The surface addressed here set a mixed chemical problem. Nonpolar side chains from several helices lay beside two exposed strands whose backbones were free to pair, and charged residues of both signs sat around the edges. A binder therefore had to bury greasy side chains, satisfy the strand backbones and match the charges at the rim, all at once. The target was a ketosynthase family 3 (KS3) domain-containing protein from Pseudomonadota; enzymes of this family typically join carbon units in the synthesis of fatty acids and polyketides. Every structure and every outcome below was computed, not measured, and so whether any of these designs really binds is unknown.

Target sequence: MTEQCQRVLDISGPAATISTACSSSAKVFCTAYRYLAAGLCDAVVVGGIDCANEGFIYGFRSLGLLSSLPCRPWDRDRDGLSIGEAAGFALLERQPRGANSVALLGYGETSDSYHPTAPHPEGDGAVEAMRHALGIAGLRPEEIDYINLHGSSTPSNDQSEDHAILRVFGDTVPCSSTKSWTGHAQGAAGITEAILSILSLQNDVIPATLNTVALDPALRTRIVTQNVVHRLKHVLSNSFGFGGNNCTLIFGAAQ

Starting minibinder, 64 residues: HDDFYIRILLLVMRVRARDGEEYIIAVNSYDDGGRWRNRVRTYRVRDGRVTPAELPEEFEFIPR

A model of the two together, with the target as the first chain:
């Protein structure tokens, strides 16, 4: 894998490949950052892939997490996630390679051992992950222009994440869930949403949250329900896995 | 803090639109005169065949 990627990408020097099929693929960015910061390599290919299969579908359904309708993050009538299929690959390196480059500015990884398949109701692990990422990036909360939520459309995730967003950012930062476009790509969700967040930065677009027609009145996060063209400098991406494995990434435009 | 720069190599998503058809959306980056650009390609998936297509105008992602 690594040698073939170096040949195809025309790069040389120490390199590594980090991928996952069954865990949060946002964490591969954290590992890549640490490898680069430690001087172990000059470039890292990160990636993740996942496909829908009967095992995943039956597993999520048996836990009551799967909706029979398209998911609707933050909607009052949300009842679960939709399964998606995706593959994503990115290269992280020390030097910018042209204009419109995007940097990984910060990351946070935390675990909350509250419940195997449900998040802490107050979002404690998510708060810690977002604050760590801000700290590494050297940013204040008000400097985040857009948050790509985990936003899985389960009642418990969206409530927990809403609490976490409000505790760190208040109710002014525009947020959306790209899972309303792609579904939940399981182990590939983190890499997929990171790439979509990078595309948001490169194109100055906040993607809408689809299918959400009546916001849950108990939730207060500012949810974007139409595409918005707006200059973006810093974008945050959340991925919350089973077992309370939380990962937050912060990307910035190279300018 | 160290900043590390990211290039999108590939993103591929399989989605189902409101029209009931399935699509593959592929995104990659390329260098255009010293500036990164993104190329998007869309394919319809039907009966095991993948052919170039355009997304319908009224499009709603309905994940599998």
């Amino acid at each position: 894998m690594t040698e073939q990627c170096q040949r195809v990408l025309d790069i040389s020097g120490p390199a590594a490949t980090i991928s996952t099929a069954c865990s949060s693929s946002a964490k591969v960015f954290c590992t890549a950052y640490r490898y680069l910061a430690a001087g172990l390599c000059d470039a890292v290919v990160v990636g993740g892939i996942d496909c829908a299969n009967e095992g995943f579908i039956y597993g999520f359904r048996s836990l009551g997490l799967l909706s029979s309708l398209p998911c609707r993050p933050w909607d009052r009538d949300r009842d679960g996630l939709s399964i998606g299929e995706a593959a994503g690959f990115a290269l992280l390196e020390r030097q910018p390679r042209g204009a419109n480059s995007v940097a990984l500015l910060g990351y946070g990884e935390t675990s909350d051992s509250y419940h195997p398949t449900a998040p802490h109701p107050e979002g404690d692990g998510a708060v810690e992950a977002m604050r760590h990422a801000l700290g590494i990036a050297g940013l204040r909360p008000e400097e985040i222009d857009y948050i790509n939520l985990h936003g899985s459309s389960t009642p418990s995730n969206d409530q927990s994440e809403d609490h976490a967003i409000l505790r760190v950012f208040g109710d002014t930062v525009p947020c959306s869930s790209t899972k309303s476009w792609t579904g939940h790509a399981q182990g590939a969700a983190g890499i997929t949403e990171a790439i979509l967040s990078i595309l948001s930065l490169q194109n100055d677009v906040i993607p809408a949250t689809l299918n959400t027609v009546a916001l849950d009145p108990a939730l207060r996060t500012r949810i974007v329900t139409q595409n918005v063209v707006h200059r973006l400098k810093h974008v945050l991406s959340n991925s919350f896995g089973f077992g309370g494995n939380n990962c937050t990434l912060i990307f910035g435009a190279a300018q | 803090h160290d900043d590390f720069y990211i290039r999108i190599l590939l993103l591929v998503m399989r989605v189902r639109a409101r029209d009931g058809e399935e699509y593959i959306i592929a995104v990659n980056s390329y260098d255009d005169g010293g500036r990164w650009r993104n190329r998007v390609r869309t394919y319809r998936v039907r009966d095991g065949r993948v052919t170039p297509a355009e997304l319908p105008e009224e499009f709603e992602f309905i994940p599998r």

In the starting model, the binder's first strand did most of the work. Its backbone paired with the target at E85, A87, F89, L91 and E93, and also at V102 and L104. The binder's I6, I8, L9 and L11 faced nonpolar target residues, while its R14 and R64 formed salt bridges with the target's E85. The starting design served as the first working design, and each trial was compared with the working design of the moment.

Trial 1 combined the mutations I6L, L9F and L11W, all in the first strand. I6 had touched the target's F29, L92, L104, I198 and F251; L9 had touched the target's L9, V45, F89, A90 and L91; L11 had rested on T192, I195 and L196. Under I6L, L9F and L11W, the affinity of the binder was predicted to move downward, and the working design was kept. L6 and W11 held the same target contacts as before, but F9 kept only F89. The bulkier phenylalanine probably fitted the space around the target's V45 and L91 less well than leucine.

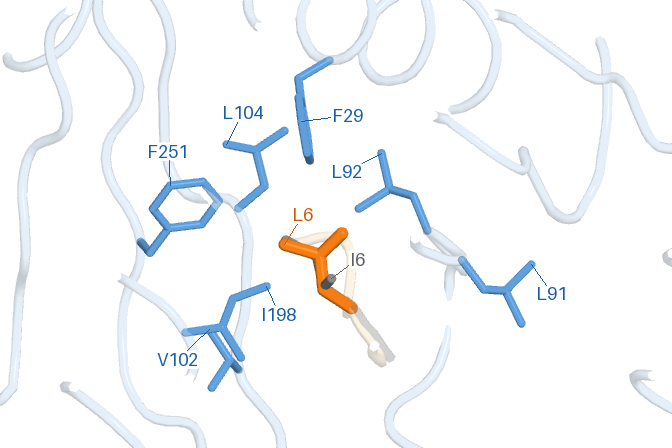
Close-up of I6L with the target's F29, L92, L104, I198 and F251; the old side chain is gray, the new one orange and the target's residues blue. In every panel, a dashed line is a polar contact in that particular model; the text follows the consensus of the predictions, so the two can differ.

Trial 2 combined Y5L, I6W and V12F. Y5 had lain against the target's R94, Q95, P96, A103 and A254, I6 had filled the pocket described above, and V12 had met the target through backbone pairing with A87. The set was worth a look, because it was predicted to impair binding to the target; it was not carried forward. L5 lost R94 and Q95 but reached S101. W6 kept F29, L92 and L104, lost I198 and F251, and spread towards A32, V46, A90 and L91. F12 added contact with A87. Tryptophan was probably too large for the space that isoleucine had filled.

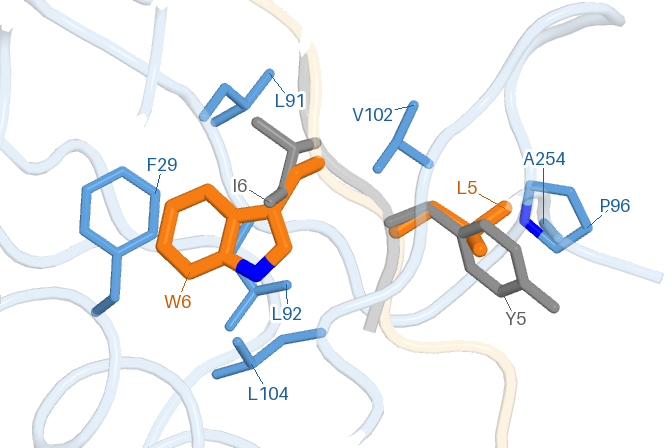
Close-up of I6W and Y5L with the target's F29, L92, P96, L104 and A254.

Trial 3 combined D2P, I6T and W36Y. D2 had made a backbone hydrogen bond to the target's Y33, I6 had occupied its nonpolar pocket, and W36 had touched R97 and S101 while pairing with the backbone of A99. One would expect the D2P, I6T and W36Y variant, compared with the working design, to bind the target about as tightly, and the working design stayed in place. P2 kept its bond to Y33. T6 lost F29 and L104 but its side chain gained a hydrogen bond to the backbone of V102, which may have offset the lost nonpolar contact. Y36 kept only R97.

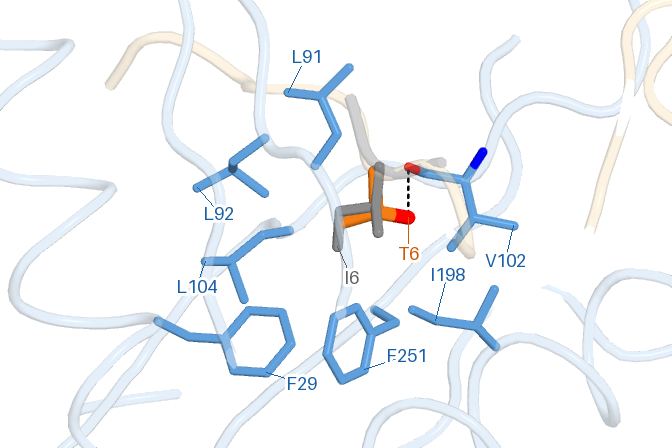
Close-up of I6T with the target's L92, V102, L104, I198 and F251.

Trial 4 combined R7Y, L10F and G34H. R7 had touched the target's L91, with the like-charged R97 close by; L10 had contributed backbone pairing with F89, and G34 backbone pairing with A99. Given R7Y, L10F and G34H, the variant was expected to fall short of the working design in binding the target, so it was set aside. Y7 made more contacts than R7 had, reaching E93, P96, R97 and S101, and F10 added A87 and F89. H34, however, met nothing on the target, and the neighboring R35 and W36 lost their contacts with A99. Losing that edge of the interface may have outweighed the gains at Y7.

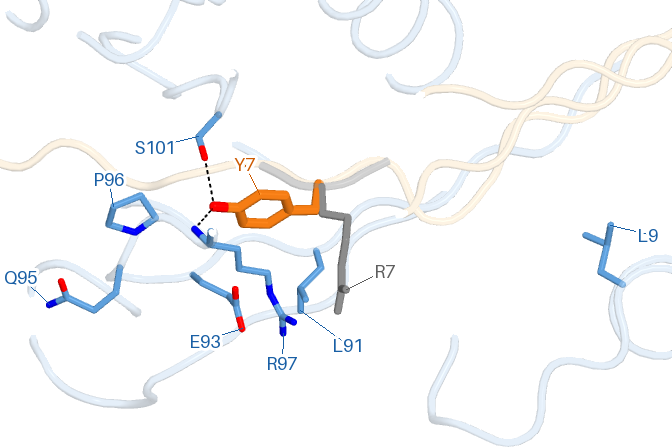
Close-up of R7Y with the target's L91, E93, P96, R97 and S101.

Trial 5 combined F4A, L9W and L10N. F4 had covered the target's Y33, L36, A37 and R94, L9 had sat in its nonpolar patch, and L10 had offered backbone pairing with F89. Owing to F4A, L9W and L10N, the complex was predicted to weaken, and the working design was unchanged. A4 retained only Y33 and the backbone pairing with L104. W9 gave up V45, A90 and L91 for C5 and V8, and N10 kept its pairing. The small alanine probably left much of the surface once covered by phenylalanine exposed.

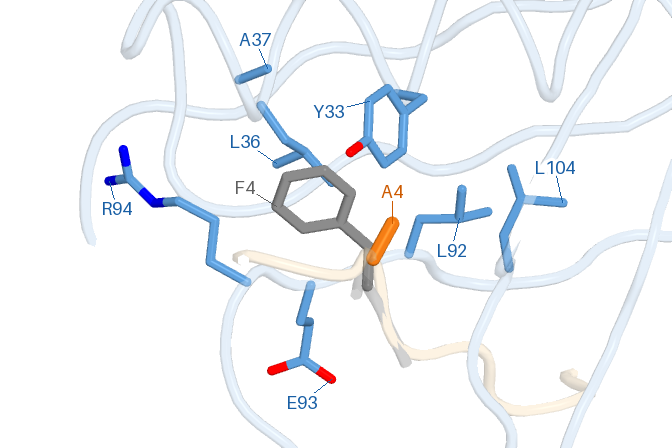
Close-up of F4A with the target's Y33, L36, A37, R94 and L104.

Trial 6 made one mutation, R18F, in a loop where R18 had touched nothing on the target. Computed for R18F: tighter binding to the target. The variant became the working design. F18 now lay against the target's L210, and small shifts nearby brought V15 to W181, R16 to P70 and M13 from T182 to L196. An aromatic, nonpolar side chain plausibly suited the leucine better than an arginine that had found no partner.

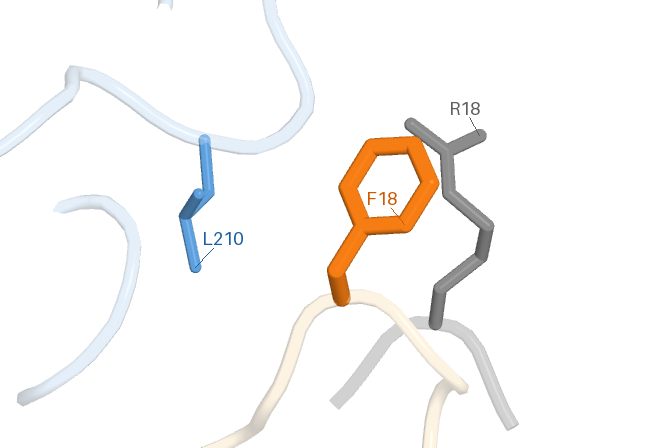
Close-up of R18F with the target's L210, the old binder laid onto the new pose.

Trial 7 combined I6S, L9I and M13F. I6 and L9 still held their nonpolar contacts, and M13 touched the target's W181 and L196. Under I6S, L9I and M13F, the affinity was predicted to move sharply downward, and the R18F design remained the working one. S6 lost all five of its nonpolar neighbors and gained only a side-chain hydrogen bond to the backbone of V102. I9 kept every contact of L9, while F13 moved to A86 and T182. A small polar serine probably left the nonpolar pocket poorly filled.

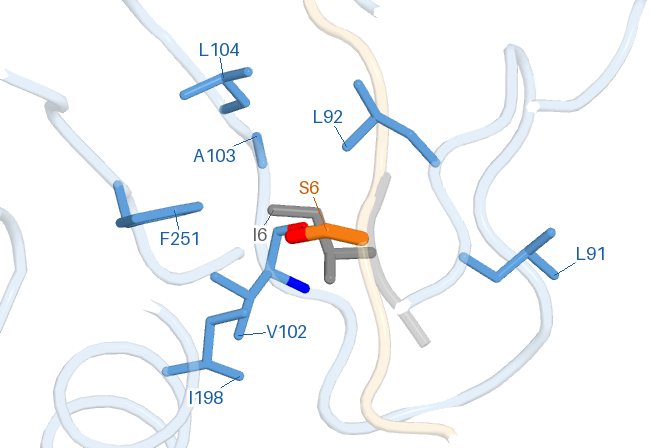
Close-up of I6S with the target's L92, V102, L104, I198 and F251.

Trial 8 combined F18R, R35E and E57R. F18 touched the target's L210, R35 touched nothing, and E57 grazed N227. The set was worth a look, because it was predicted to improve binding to the target, and it became the working design. This time R18 did find partners: it lay along L210, and its side chain formed a hydrogen bond to the backbone of T225. That added polar contact may have helped. E35 still had no target contact and R57 still only grazed N227, so the contacts do not show what either contributed.

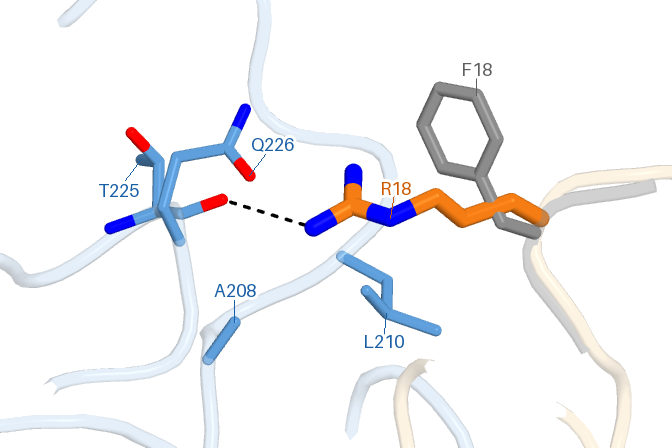
Close-up of F18R with the target's L210 and T225.

Trial 9 combined I8T, A17D and R57E, the last restoring the starting residue. I8 had rested on the target's I195, I198 and L199, A17 had lightly touched L210, and R57 had grazed N227. One would expect the I8T, A17D and R57E variant, compared with the working design, to bind the target far more weakly, and it was dropped. The binder shifted in its modelled position. T8 lost all three nonpolar partners and met the target's L9 instead, while D17 and E57 touched nothing. Threonine, smaller and more polar, was probably a poor substitute against this greasy helix surface.

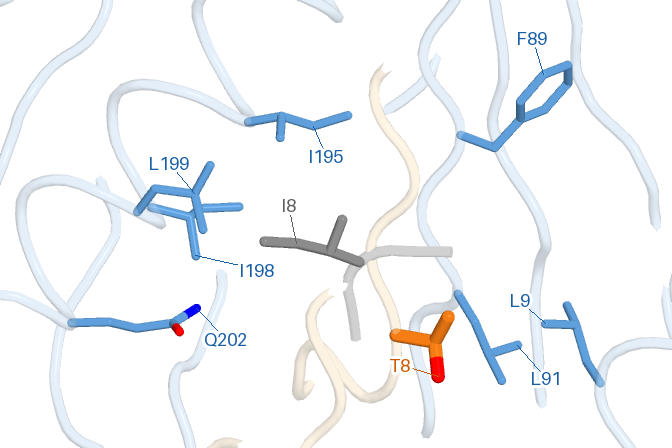
Close-up of I8T with the target's L9, L91, I195, I198 and L199.

Trial 10 made the single mutation R16E. R16 had lain against the target's P70 and paired through its backbone with W181. Given R16E, the variant was expected to fall short of the working design in binding the target, and the arginine was retained. E16 kept the backbone pairing but lost P70, and the binder's F61 also lost its contact with S200. The shorter, oppositely charged side chain probably could not replace the reach of arginine here.

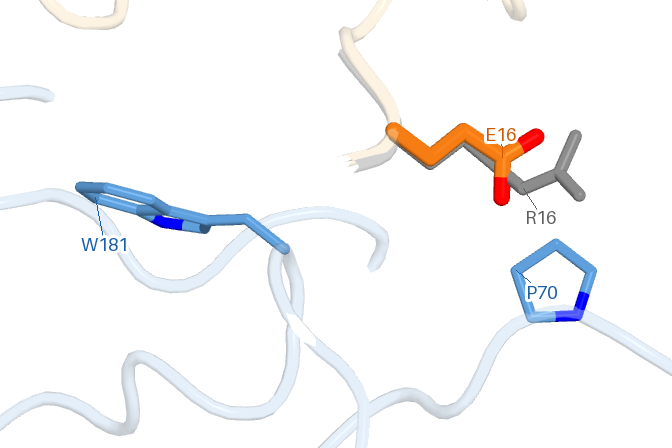
Close-up of R16E with the target's P70 and W181.

Trial 11 made the single mutation E58D. E58 had formed a backbone hydrogen bond to the target's N227. Owing to E58D, little was predicted to change: the complex stayed about as strong as before, and the working design kept its glutamate. D58 preserved the bond, R57 added a backbone hydrogen bond to the same N227, and F59 lost L210. The two acids carry the same charge, and the bond did not involve the side chain, which probably explains the small effect.

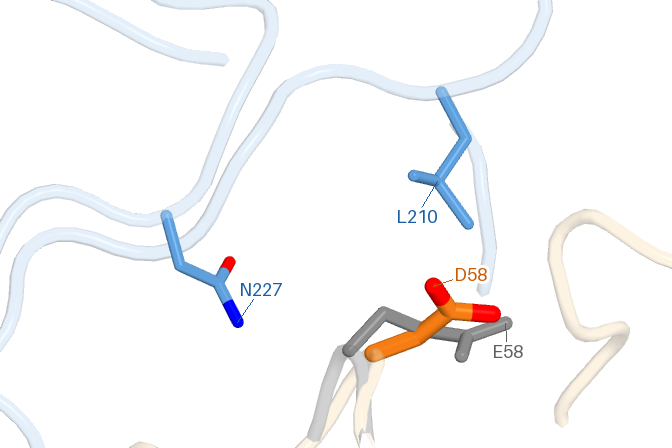
Close-up of E58D with the target's L210 and N227.

Trial 12 combined H1V, M13I and F59I. H1 had no target contact, M13 touched the target's W181 and L196, and F59 touched W181 and L210. Computed for H1V, M13I and F59I: weaker binding to the target. The working design was not altered. V1 only brushed Y33 and I136, I13 moved to T182, and I59 met nothing. Binder residue V15 also lost W181. The likely cost was the loss of nonpolar and aromatic contact around that tryptophan.

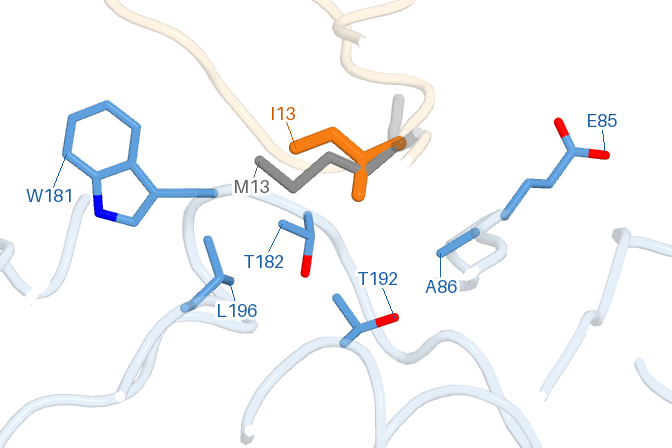
Close-up of M13I with the target's W181, T182 and L196.

Trial 13 combined Y5E, M13L and N38T. Y5 lay against the target's R94, Q95, P96 and A103, M13 against W181 and L196, and N38 made a hydrogen bond to Q202. Under Y5E, M13L and N38T, the affinity was predicted to move downward, and the set was rejected. E5 gained a hydrogen bond to S101 but stood close to the target's E93. L13 kept both old contacts and added T182, while T38 made none. Repulsion between the two glutamates is a reasonable explanation, though the lost bond at residue 38 may also have counted.

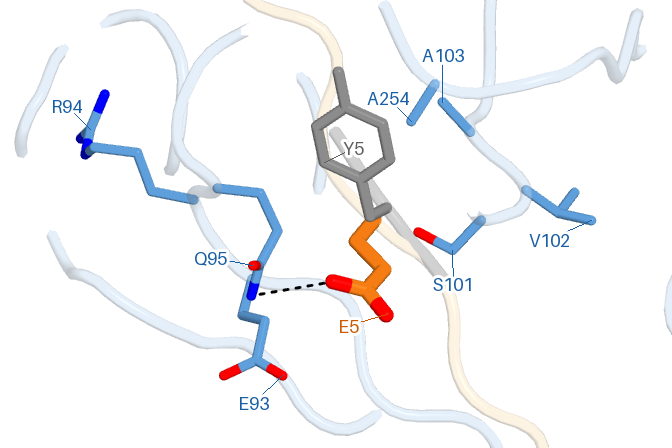
Close-up of Y5E with the target's E93, R94, Q95, S101 and A103.

Trial 14 combined Y5V, R14N and P63N. Y5 had the contacts just described. R14 formed a salt bridge with the target's E85 and a side-chain hydrogen bond to the backbone of I83, and P63 touched L199 and N203. The set was worth a look, because it was predicted to improve binding to the target, and it became the working design. V5 kept P96 and gained S101. N14 kept only its backbone pairing with E85, and N63 only grazed N203. Elsewhere, D2 formed a salt bridge with R94, and the side chain of D3 a hydrogen bond to the backbone of Q255. These new polar contacts may have repaid the losses, but the three mutations cannot be separated.

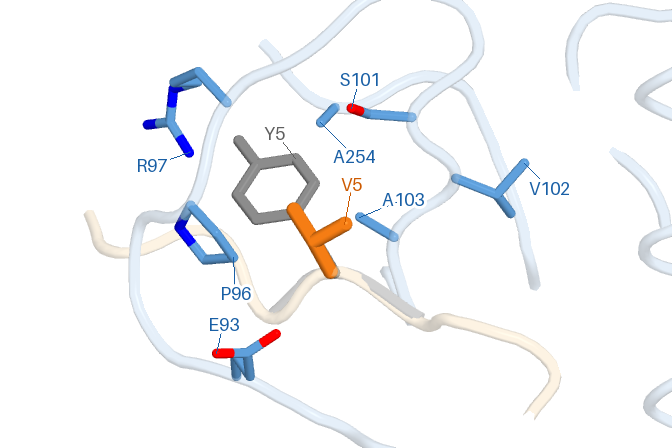
Close-up of Y5V with the target's E93, P96, S101 and A103.

Trial 15 combined R7Y, L9M and L11K. In the new working design, R7 touched the target's L91 and formed a salt bridge with E93; L9 and L11 held their usual nonpolar contacts. One would expect the R7Y, L9M and L11K variant, compared with the working design, to bind the target far more weakly, and it was not adopted. Y7 kept L91 but lost E93, and M9 lost only the target's L9. K11 made hydrogen bonds to T192 and the backbone of A87, yet gave up L196. Placing a charged lysine in a largely nonpolar setting was probably costly.

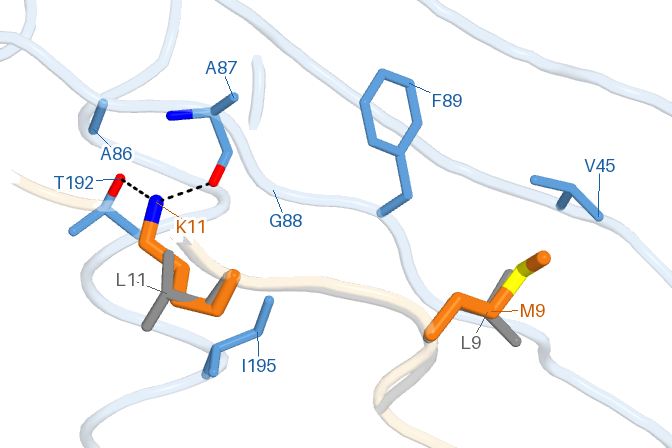
Close-up of L9M and L11K with the target's V45, A87, F89, T192 and I195.

Trial 16 combined F4Y, L9M and V15Q. F4 covered the target's Y33, L36, A37 and R94, L9 sat in its patch, and V15 touched W181. Given F4Y, L9M and V15Q, the variant was expected to fall far short of the working design in binding the target, which therefore stood. Y4 and M9 kept every contact of the residues they replaced, so the contacts at those positions do not explain the drop. Q15 left W181 for T182, R16 lost its backbone pairing with W181, and R18 lost both L210 and T225. Exchanging nonpolar valine for polar glutamine beside the tryptophan may have contributed.

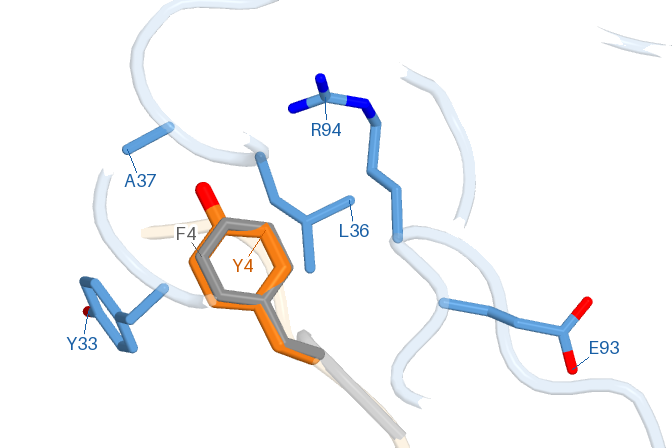
Close-up of F4Y with the target's Y33, L36, A37 and R94.

Trial 17 combined R7H, E58W and R64W. R7 held L91 and its salt bridge with E93, E58 touched W181 and bonded through its backbone to N227, and R64 made hydrogen bonds to N203 through both backbone and side chain while touching V229. Owing to R7H, E58W and R64W, the complex was predicted to weaken greatly, and the mutations were discarded. H7 kept L91 and a hydrogen bond to E93, and W58 kept both contacts of E58. W64 retained only contact with N203. Tryptophan probably could not replace the polar bonding of arginine there.

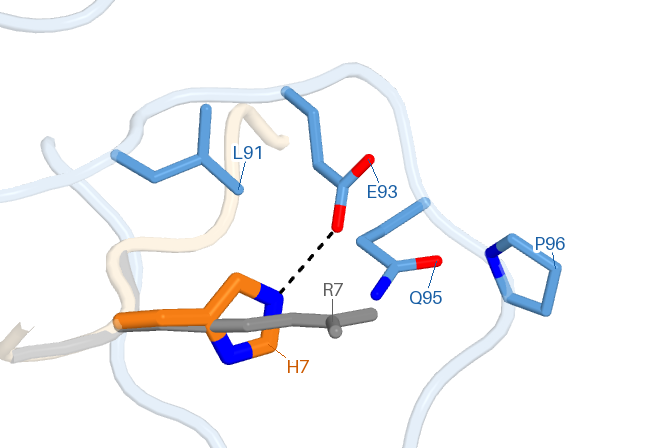
Close-up of R7H with the target's L91 and E93.

Trial 18 combined I6L, R7Y and L9Q. I6 touched the target's L92, L104, I198 and F251, R7 had its salt bridge with E93, and L9 lay in its nonpolar patch. Computed for I6L, R7Y and L9Q: weaker binding to the target. The working design was left as it was. L6 kept its contacts and added F29, and Y7 kept L91 and E93 and gained a hydrogen bond to Q95. Q9 lost the target's L9 and V45. A polar glutamine was probably ill suited to that patch.

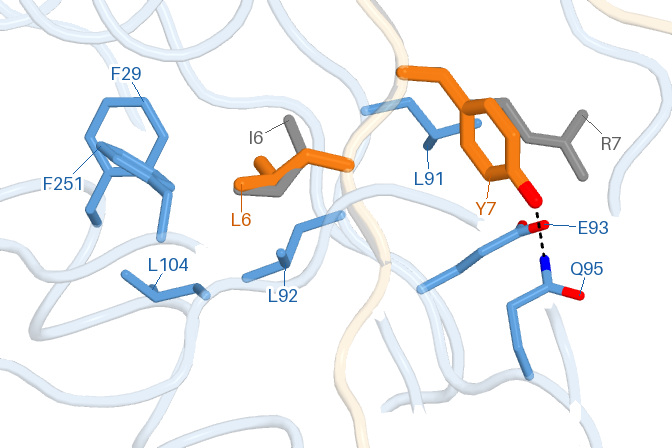
Close-up of I6L and R7Y with the target's F29, L91, L92, E93 and Q95.

The best design overall was therefore the one reached in trial 14. It differed from the start by Y5V, R14N, R35E, E57R and P63N, with residue 18 back to arginine, and was predicted to bind far more strongly than the starting design.

Final design: HDDFVIRILLLVMNVRARDGEEYIIAVNSYDDGGEWRNRVRTYRVRDGRVTPAELPREFEFINR

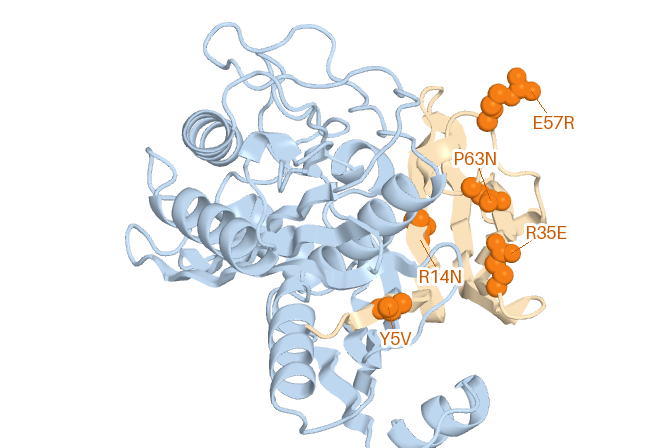
The whole final complex, target pale blue and binder pale orange, with the side chains that differ from the start shown as orange spheres.

Taken together, the predictions favored a binder whose first strand paired with both target strands and presented nonpolar side chains to the helices. Positions 4, 6, 8, 9 and 11 carried that surface. Phenylalanine at 4, leucine at 9 and 11, and isoleucine at 8 were never improved upon, although their replacements were always tested in company. Position 6 favored a medium-sized nonpolar residue: threonine came in a set that made little difference, serine in one that fared far worse. Near the target's W181, methionine at 13, valine at 15 and phenylalanine at 59 were likewise best left alone.

The rim called for matched charge. Arginine at 7 could meet the target's E93, and every set that replaced it did worse. At 16, arginine was clearly preferred to glutamate, since that mutation was tested alone. Arginine at 64 served N203 in the final model, while an acid at 2 could pair with R94. Position 5 seemed to accept a small nonpolar valine, whereas glutamate there faced E93. Position 18 tolerated either phenylalanine or a well-placed arginine. The predictions therefore advised against polar or charged residues in the greasy center, against acids beside E93, and against assuming that more contacts, or unchanged ones, mean a stronger complex.